A binder for this ASCH domain-containing protein from Bacteroidales had to cover a site made mostly of loops, where lysine and arginine side chains lie among exposed backbone, small polar groups and aromatic rings. The chemical problem was to bury greasy surface without stranding the charges beside it. All structures here were modeled rather than measured, so every effect on binding is a prediction.

Target sequence: MKPTKENTLYLTIKQVYFDAIVAGLKKEEYREIKNTTYKKYLEVDEEGWPLYHSGLIDAENPLLGDLCIWNNGVYPYVANQKWEYLSLAVGYAKARDTAIVEIEDITFEPLTDKEGHFARFSVSDDDEAKLDANGEYCFWLAVFHLGKVVEVHRK

Starting minibinder: DLEDMISDVFEYLVKKYPDKEDEIEDFIDDLIEYFLPDGFDGDPQSFVDKMKENPDKLAEEMKKEGYFEGFSLETVKKLMDEIIKAAEKFIENQ

This is the structural model for those sequences.
């Protein structure tokens, strides 16, 4: 397989993390899943709803479709399968470092602070009391597990 | 193309605010994440048209969604205006 426009996800990254990835020292790259970005990380249906693994969530769950669903720490949605590579760039200057890196897998983790507490909750008014009582919402990170560095261009 | 326009806008802002390259990069990161989730697909005019529709409302909505952390709303609105003008100048010069 070769990198193409259709199978390669473009990401901007800071120099320190770029250098660690190219050196083979950093094997994971993290991105927060937001209401405005989730289609980059998740497979969606024709209407834009996240597809889910039927065995990971009860189909009658009223939170199905909510990006912030806790589901006992198991994210039920399907990772976007088109991405085989990351294209990384350090900033936006015309002369900048770039690399292309294989994606071995995409997994998900809850977004937590240093103490392991959820970083943010959904602020839906319909679910506020339920969220406070049960802590059933969290924000999630997409985790890109990195394979071979196939191209590097230093400025 | 769209990537060249973003580079020109970035370099213009860094020249205007030389002490603020990291902050400008963070700002542009958030714009790209919001508007260009599939990378630099699309044309420069479409990007500019989306920003110009209601830039003050856009700034408010993006702040509400967690973008532009570390920037005041007033600064976001000012930078958006500067970016729109720089991008329009890029398009005129193509």
């Amino acid at each position: 397989m070769k990198p193409t426009k259709e199978n390669t996800l473009y990401l901007t990254i800071k120099q320190v993390y770029f250098d660690a990835i190219v050196a083979g020292l950093k094997k994971e790259e993290y991105r927060e899943i937001k209401n405005t970005t989730y289609k980059k990380y998740l497979e969606v249906d024709e209407e834009g709803w996240p597809l889910y693994h039927s065995g990971l969530i009860d189909a009658e769950n009223p939170l199905l479709g909510d990006l912030c669903i806790w589901n006992n720490g198991v994210y039920p949605y399907v990772a976007n399968q088109k991405w085989e590579y990351l294209s990384l760039a350090v900033g936006y200057a015309k002369a900048r470092d770039t690399a292309i890196v294989e994606i071995e897998d995409i997994t998900f983790e809850p977004l937590t602070d240093k103490e392991g507490h959820f970083a943010r909750f959904s602020v839906s008014d319909d679910d506020e009391a339920k969220l406070d009582a049960n802590g059933e919402y969290c924000f999630w990170l997409a985790v890109f597990h990195l394979g071979k560095v196939v191209e590097v261009h230093r400025k | 193309d769209l990537e060249d326009m973003i580079s020109d806008v970035f370099e213009y802002l860094v020249k205007k605010y030389p002490d603020k390259e990291d902050e400008i990069e963070d700002f542009i990161d958030d714009l790209i994440e919001y508007f260009l989730p599939d990378g630099f697909d699309g044309d420069p005019q479409s990007f500019v048209d989306k920003m110009k529709e209601n830039p003050d409302k856009l700034a408010e909505e993006m702040k509400k969604e967690g973008y532009f952390e570390g920037f005041s709303l007033e600064t976001v609105k000012k930078l958006m205006d500067e970016i729109i003008k720089a991008a329009e100048k890029f398009i005129e010069n193509q």

In the starting model, binder residues I6 and F10 of helix 1 and I28, D29 and I32 of helix 2 surrounded the target's Y92. The binder's E3, D8, E25 and D26 formed salt bridges with the target's R96, K94 and K14. This design was the first lead, and each variant added one binder mutation to the current lead.

## Variant 1: E11→Y

E11, in helix 1, lay against the target's A93 and hydrogen-bonded to the backbone of K94. The predicted binding outlook for E11→Y was negative. Tyrosine kept the A93 contact but not the hydrogen bond, and the binder's E25 and P37 each lost a contact. The bulky ring may have shifted the binder's seating.

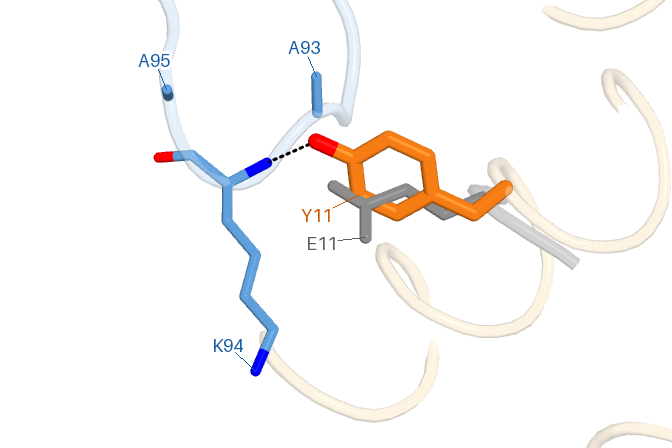
E11→Y near target A93, K94 and A95, with the old side chain gray, the new one orange and target residues blue. Throughout, dashed lines are the polar contacts of just the one model drawn; the text goes by what most predictions agree on, which may be fewer bonds.

## Variant 2: F10→R

F10, in helix 1, rested on the target's Y92 and A93. The bottom line on F10→R was far poorer predicted binding. The variant could not be placed reliably on the target, probably because a flexible, charged chain was a poor substitute for a ring in this nonpolar contact.

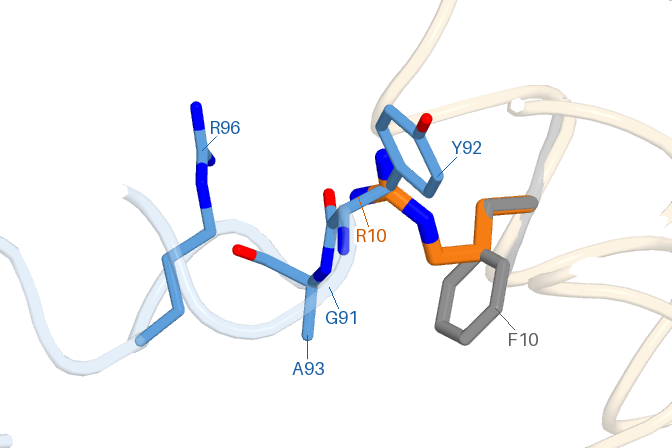
F10→R laid onto the earlier design's pose, with target G91, Y92, A93 and R96.

## Variant 3: E11→K

This mutation reversed the charge of the glutamate touching target A93 and the K94 backbone. With E11→K applied, binding was expected to persist about unchanged. Lysine made no lasting contact, and binder E25 lost its hydrogen bond to the target's G91 backbone. Both hydrogen bonds thus seemed dispensable, leaving bulk the likelier problem with tyrosine.

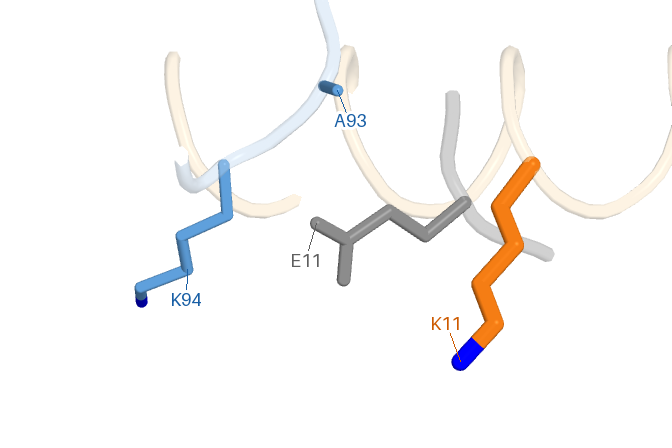
E11→K with target A93 and K94.

## Variant 4: E11→W

Tryptophan replaced the same glutamate beside target A93 and K94. The main point about E11→W was that it weakened the predicted interaction. No dependable binding pose emerged. Taken with the tyrosine and lysine results, this suggested that the position tolerated flexible polar chains better than large rings.

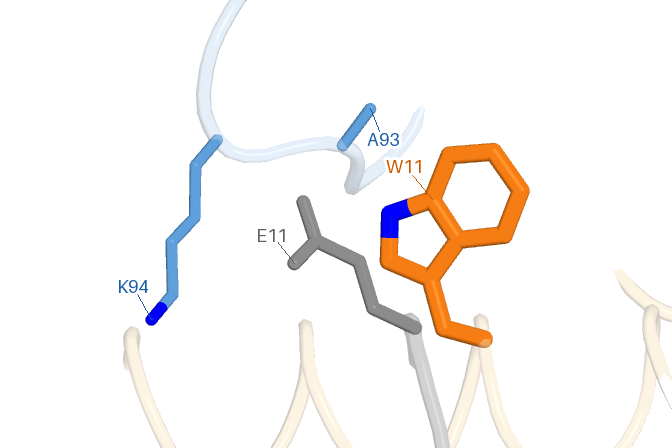
E11→W with target A93 and K94.

## Variant 5: Y34→R

Y34, in helix 2, leaned on the target's T36. The computed outlook for Y34→R was roughly neutral. Arginine only grazed T36, and binder Y67 lost its hydrogen bond to that threonine. The tyrosine at 34 apparently contributed little, and the lead stayed as it was.

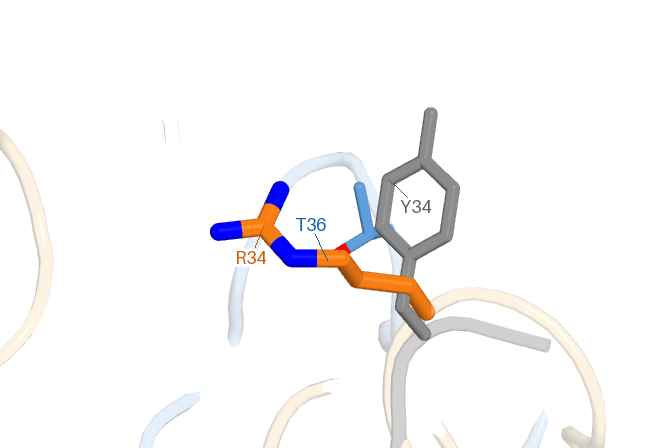
Y34→R with target T36.

## Variant 6: F10→K

Lysine replaced the phenyl ring that covered target Y92 and A93. On balance, F10→K gave much poorer modeled binding. As with arginine, the binder's placement was uncertain. Either basic residue removed a flat nonpolar face and brought positive charge toward an already basic site, and both changes could have mattered.

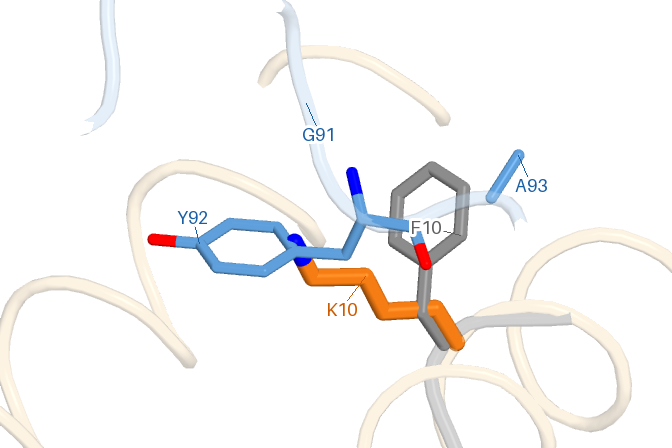
F10→K laid onto the earlier design's pose, with target G91, Y92 and A93.

## Variant 7: F10→W

This mutation enlarged the ring lying against target Y92 and A93. With F10→W in place, binding was predicted to strengthen, and the variant became the current lead. Tryptophan kept both contacts, and its broader face plausibly covered them more fully. Binder E25 moved its packing from target G91 to K14, while E11 and E25 lost their hydrogen bonds to the target backbone.

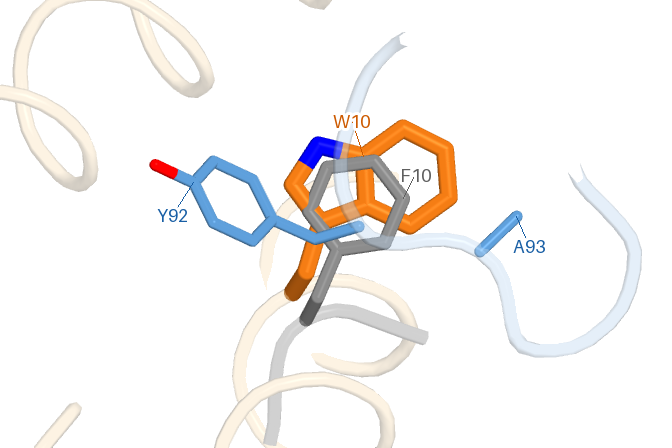
F10→W with target Y92 and A93.

## Variant 8: E3→R

E3, near the start of helix 1, formed a salt bridge with the target's R96. Notably, E3→R left the predicted interaction about the same. The arginine lay against R96 despite their like charges and hydrogen-bonded to the target's Y10. These contacts may have offset the lost bridge. The mutation was not kept.

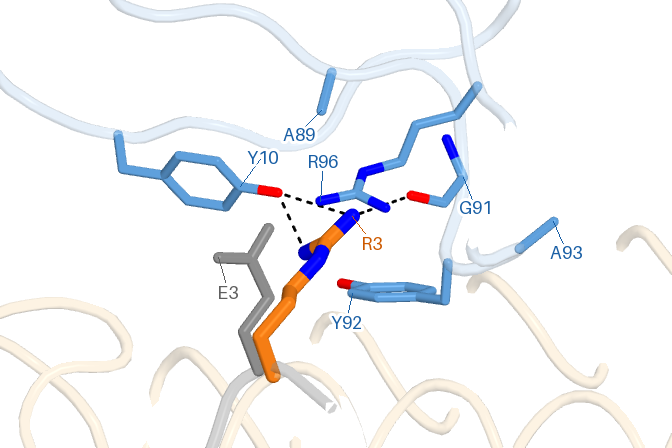
E3→R with target residues including Y10, Y92 and R96.

## Variant 9: D8→K

D8, in helix 1, was paired with the target's K94. The modeled outlook for D8→K was unfavorable. Lysine found no stable partner, and neighboring binder residue S7 lost its packing against K94. The aspartate had probably helped hold that long, positive side chain against the helix.

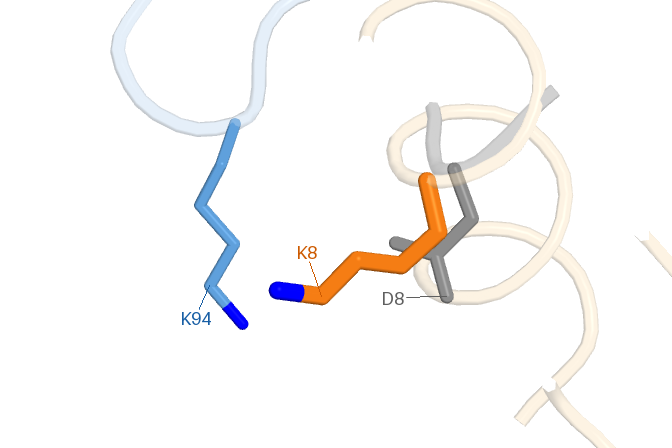
D8→K with target K94.

## Variant 10: D41→A

Loop residue D41 had bridged to target K5 in the starting model but had no persistent contact in the current lead. The bottom line on D41→A was essentially unaffected predicted binding. Alanine made no lasting contact either, so there was presumably little to lose. The lead retained D41.

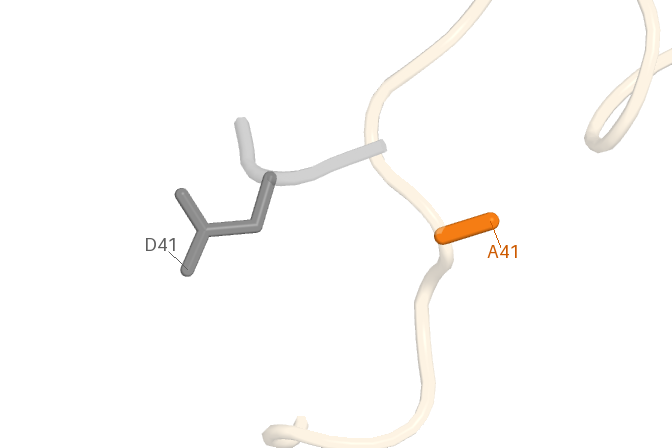
D41→A with the old binder laid onto the new pose and no target residue close enough to draw.

## Variant 11: E25→Y

E25, in helix 2, touched target K14 and Y92 and formed a salt bridge with K14. Once E25→Y was applied, the hold on the target was expected to tighten, and this variant took over as the current lead, with W10 retained.

Tyrosine hydrogen-bonded to the backbone of target T12 and I13 and nestled against those residues, K14, G91 and Y92. Farther along the helix, binder D30 and E33 gained salt bridges to target K34, and E33 gained a backbone hydrogen bond with T36. A ring tipped with a hydroxyl likely suited this mix of nonpolar surface and exposed backbone well enough to outweigh the lost charge pair.

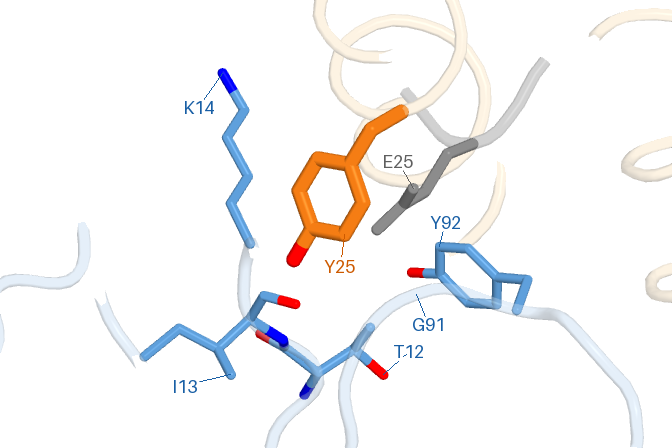
E25→Y with target T12, I13, K14, G91 and Y92.

## Variant 12: W10→K

In the current lead, W10 lay against the target's Y92. The key point about W10→K was that it greatly weakened the computed interaction. Again no trustworthy pose was found. Even with Y25 present, the interface appeared to depend on a ring at position 10.

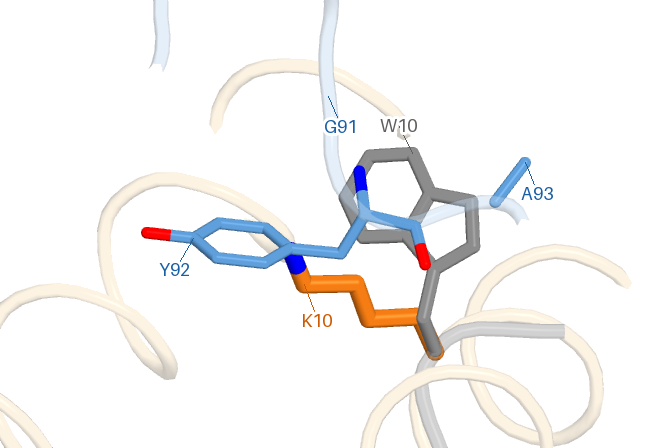
W10→K laid onto the earlier design's pose, with target G91, Y92 and A93.

## Variant 13: Y67→K

Loop residue Y67 rested against target K34 and hydrogen-bonded to T36. The predicted outlook for Y67→K was negative. The new lysine sat close to the like charge of K34. The binder also lost the D30 bridge to K34, the E33 hydrogen bond with T36 and the F40 contact with Y92. Repulsion and the missing ring probably unsettled this side of the interface together.

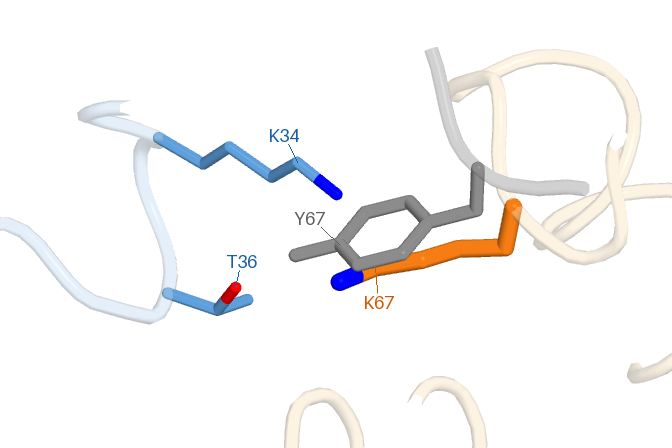
Y67→K with target K34 and T36.

## Variant 14: E69→R

Loop residue E69 had no consistent contact with the target. Overall, E69→R improved predicted binding, and it joined W10 and Y25 in the current lead. Arginine formed a salt bridge with the target's E32 and lay along L111 and F139. It seemed to extend the interface by meeting an acid with its charged tip and a nonpolar patch with its long side chain.

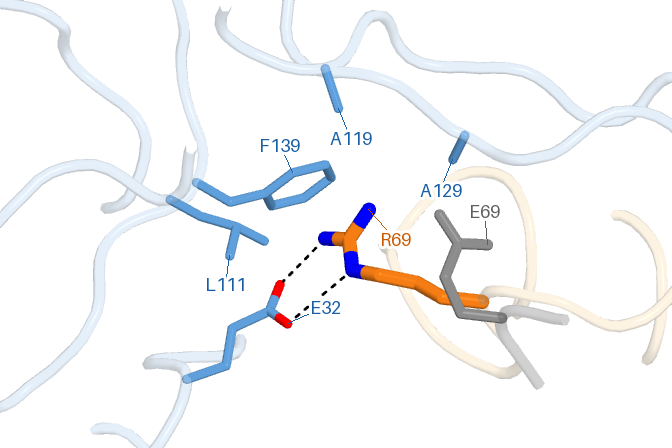
E69→R with target E32, L111, A119, A129 and F139.

## Variant 15: D29→T

D29, in helix 2, hydrogen-bonded to the target's Y92. With D29→T applied, binding was expected to stay much the same. Threonine preserved that bond, and binder Y25 gained one to target T12. The position apparently needed no negative charge to partner Y92. The lead kept D29.

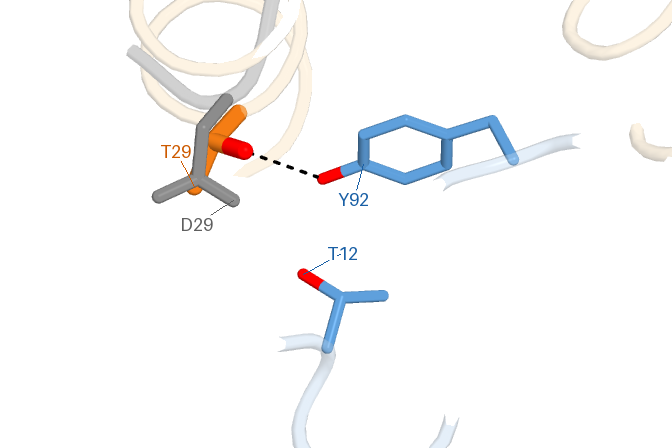
D29→T with target T12 and Y92.

## Variant 16: E53→K

E53, in helix 3, did not engage the target in any sustained way. The thing to know about E53→K was that it left the modeled interaction essentially alone. Lysine did not engage it either, probably being too distant for the charge reversal to matter, and the mutation was not adopted.

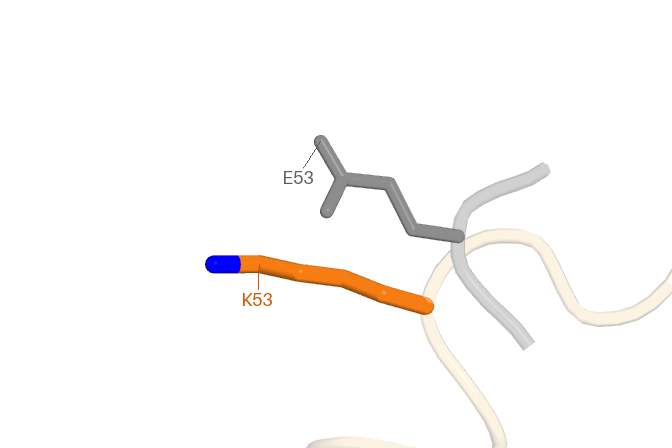
E53→K, with no target residue close enough to draw.

## The resulting design

The best design was variant 14, carrying F10→W, E25→Y and E69→R. Its predicted binding was far better than that of the start, and its interface was modeled with confidence.

Final sequence: DLEDMISDVWEYLVKKYPDKEDEIYDFIDDLIEYFLPDGFDGDPQSFVDKMKENPDKLAEEMKKEGYFRGFSLETVKKLMDEIIKAAEKFIENQ

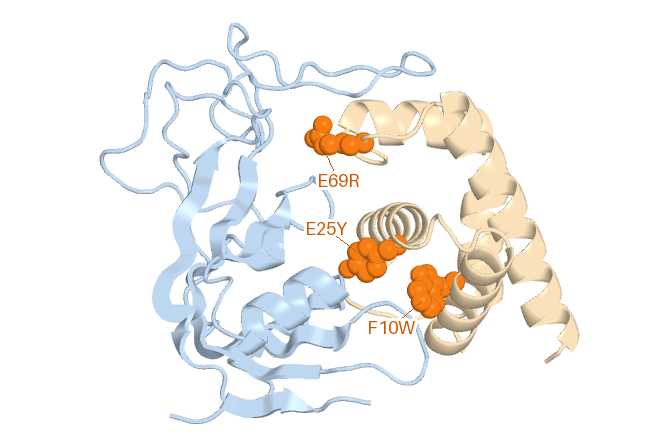
The final complex, with the target pale blue, the binder pale orange and side chains that differ from the start as orange spheres.

The predictions favored a binder built around the target's Y92. An aromatic ring at binder position 10 mattered most, with tryptophan preferred to phenylalanine. I6, I28 and I32 supplied the surrounding nonpolar surface, though they were never varied, and either aspartate or threonine at 29 provided a hydrogen bond. Tyrosine at 25 tied this cluster to the backbone of target T12 and I13.

Farther out, the models favored side chains matched to their local partners: an acid at binder position 8 for target K94, tyrosine at 67 for K34 and T36, and arginine at 69 for E32, L111 and F139. The binder's D26, D30 and E33 also paired with target lysines but went untested, while the mutations tried at 3, 34, 41 and 53 made little predicted difference. The changes to avoid, according to the predictions, were a basic residue at 10, a large ring at 11, and lysine at 8 or 67, where it would face one of the target's own lysines.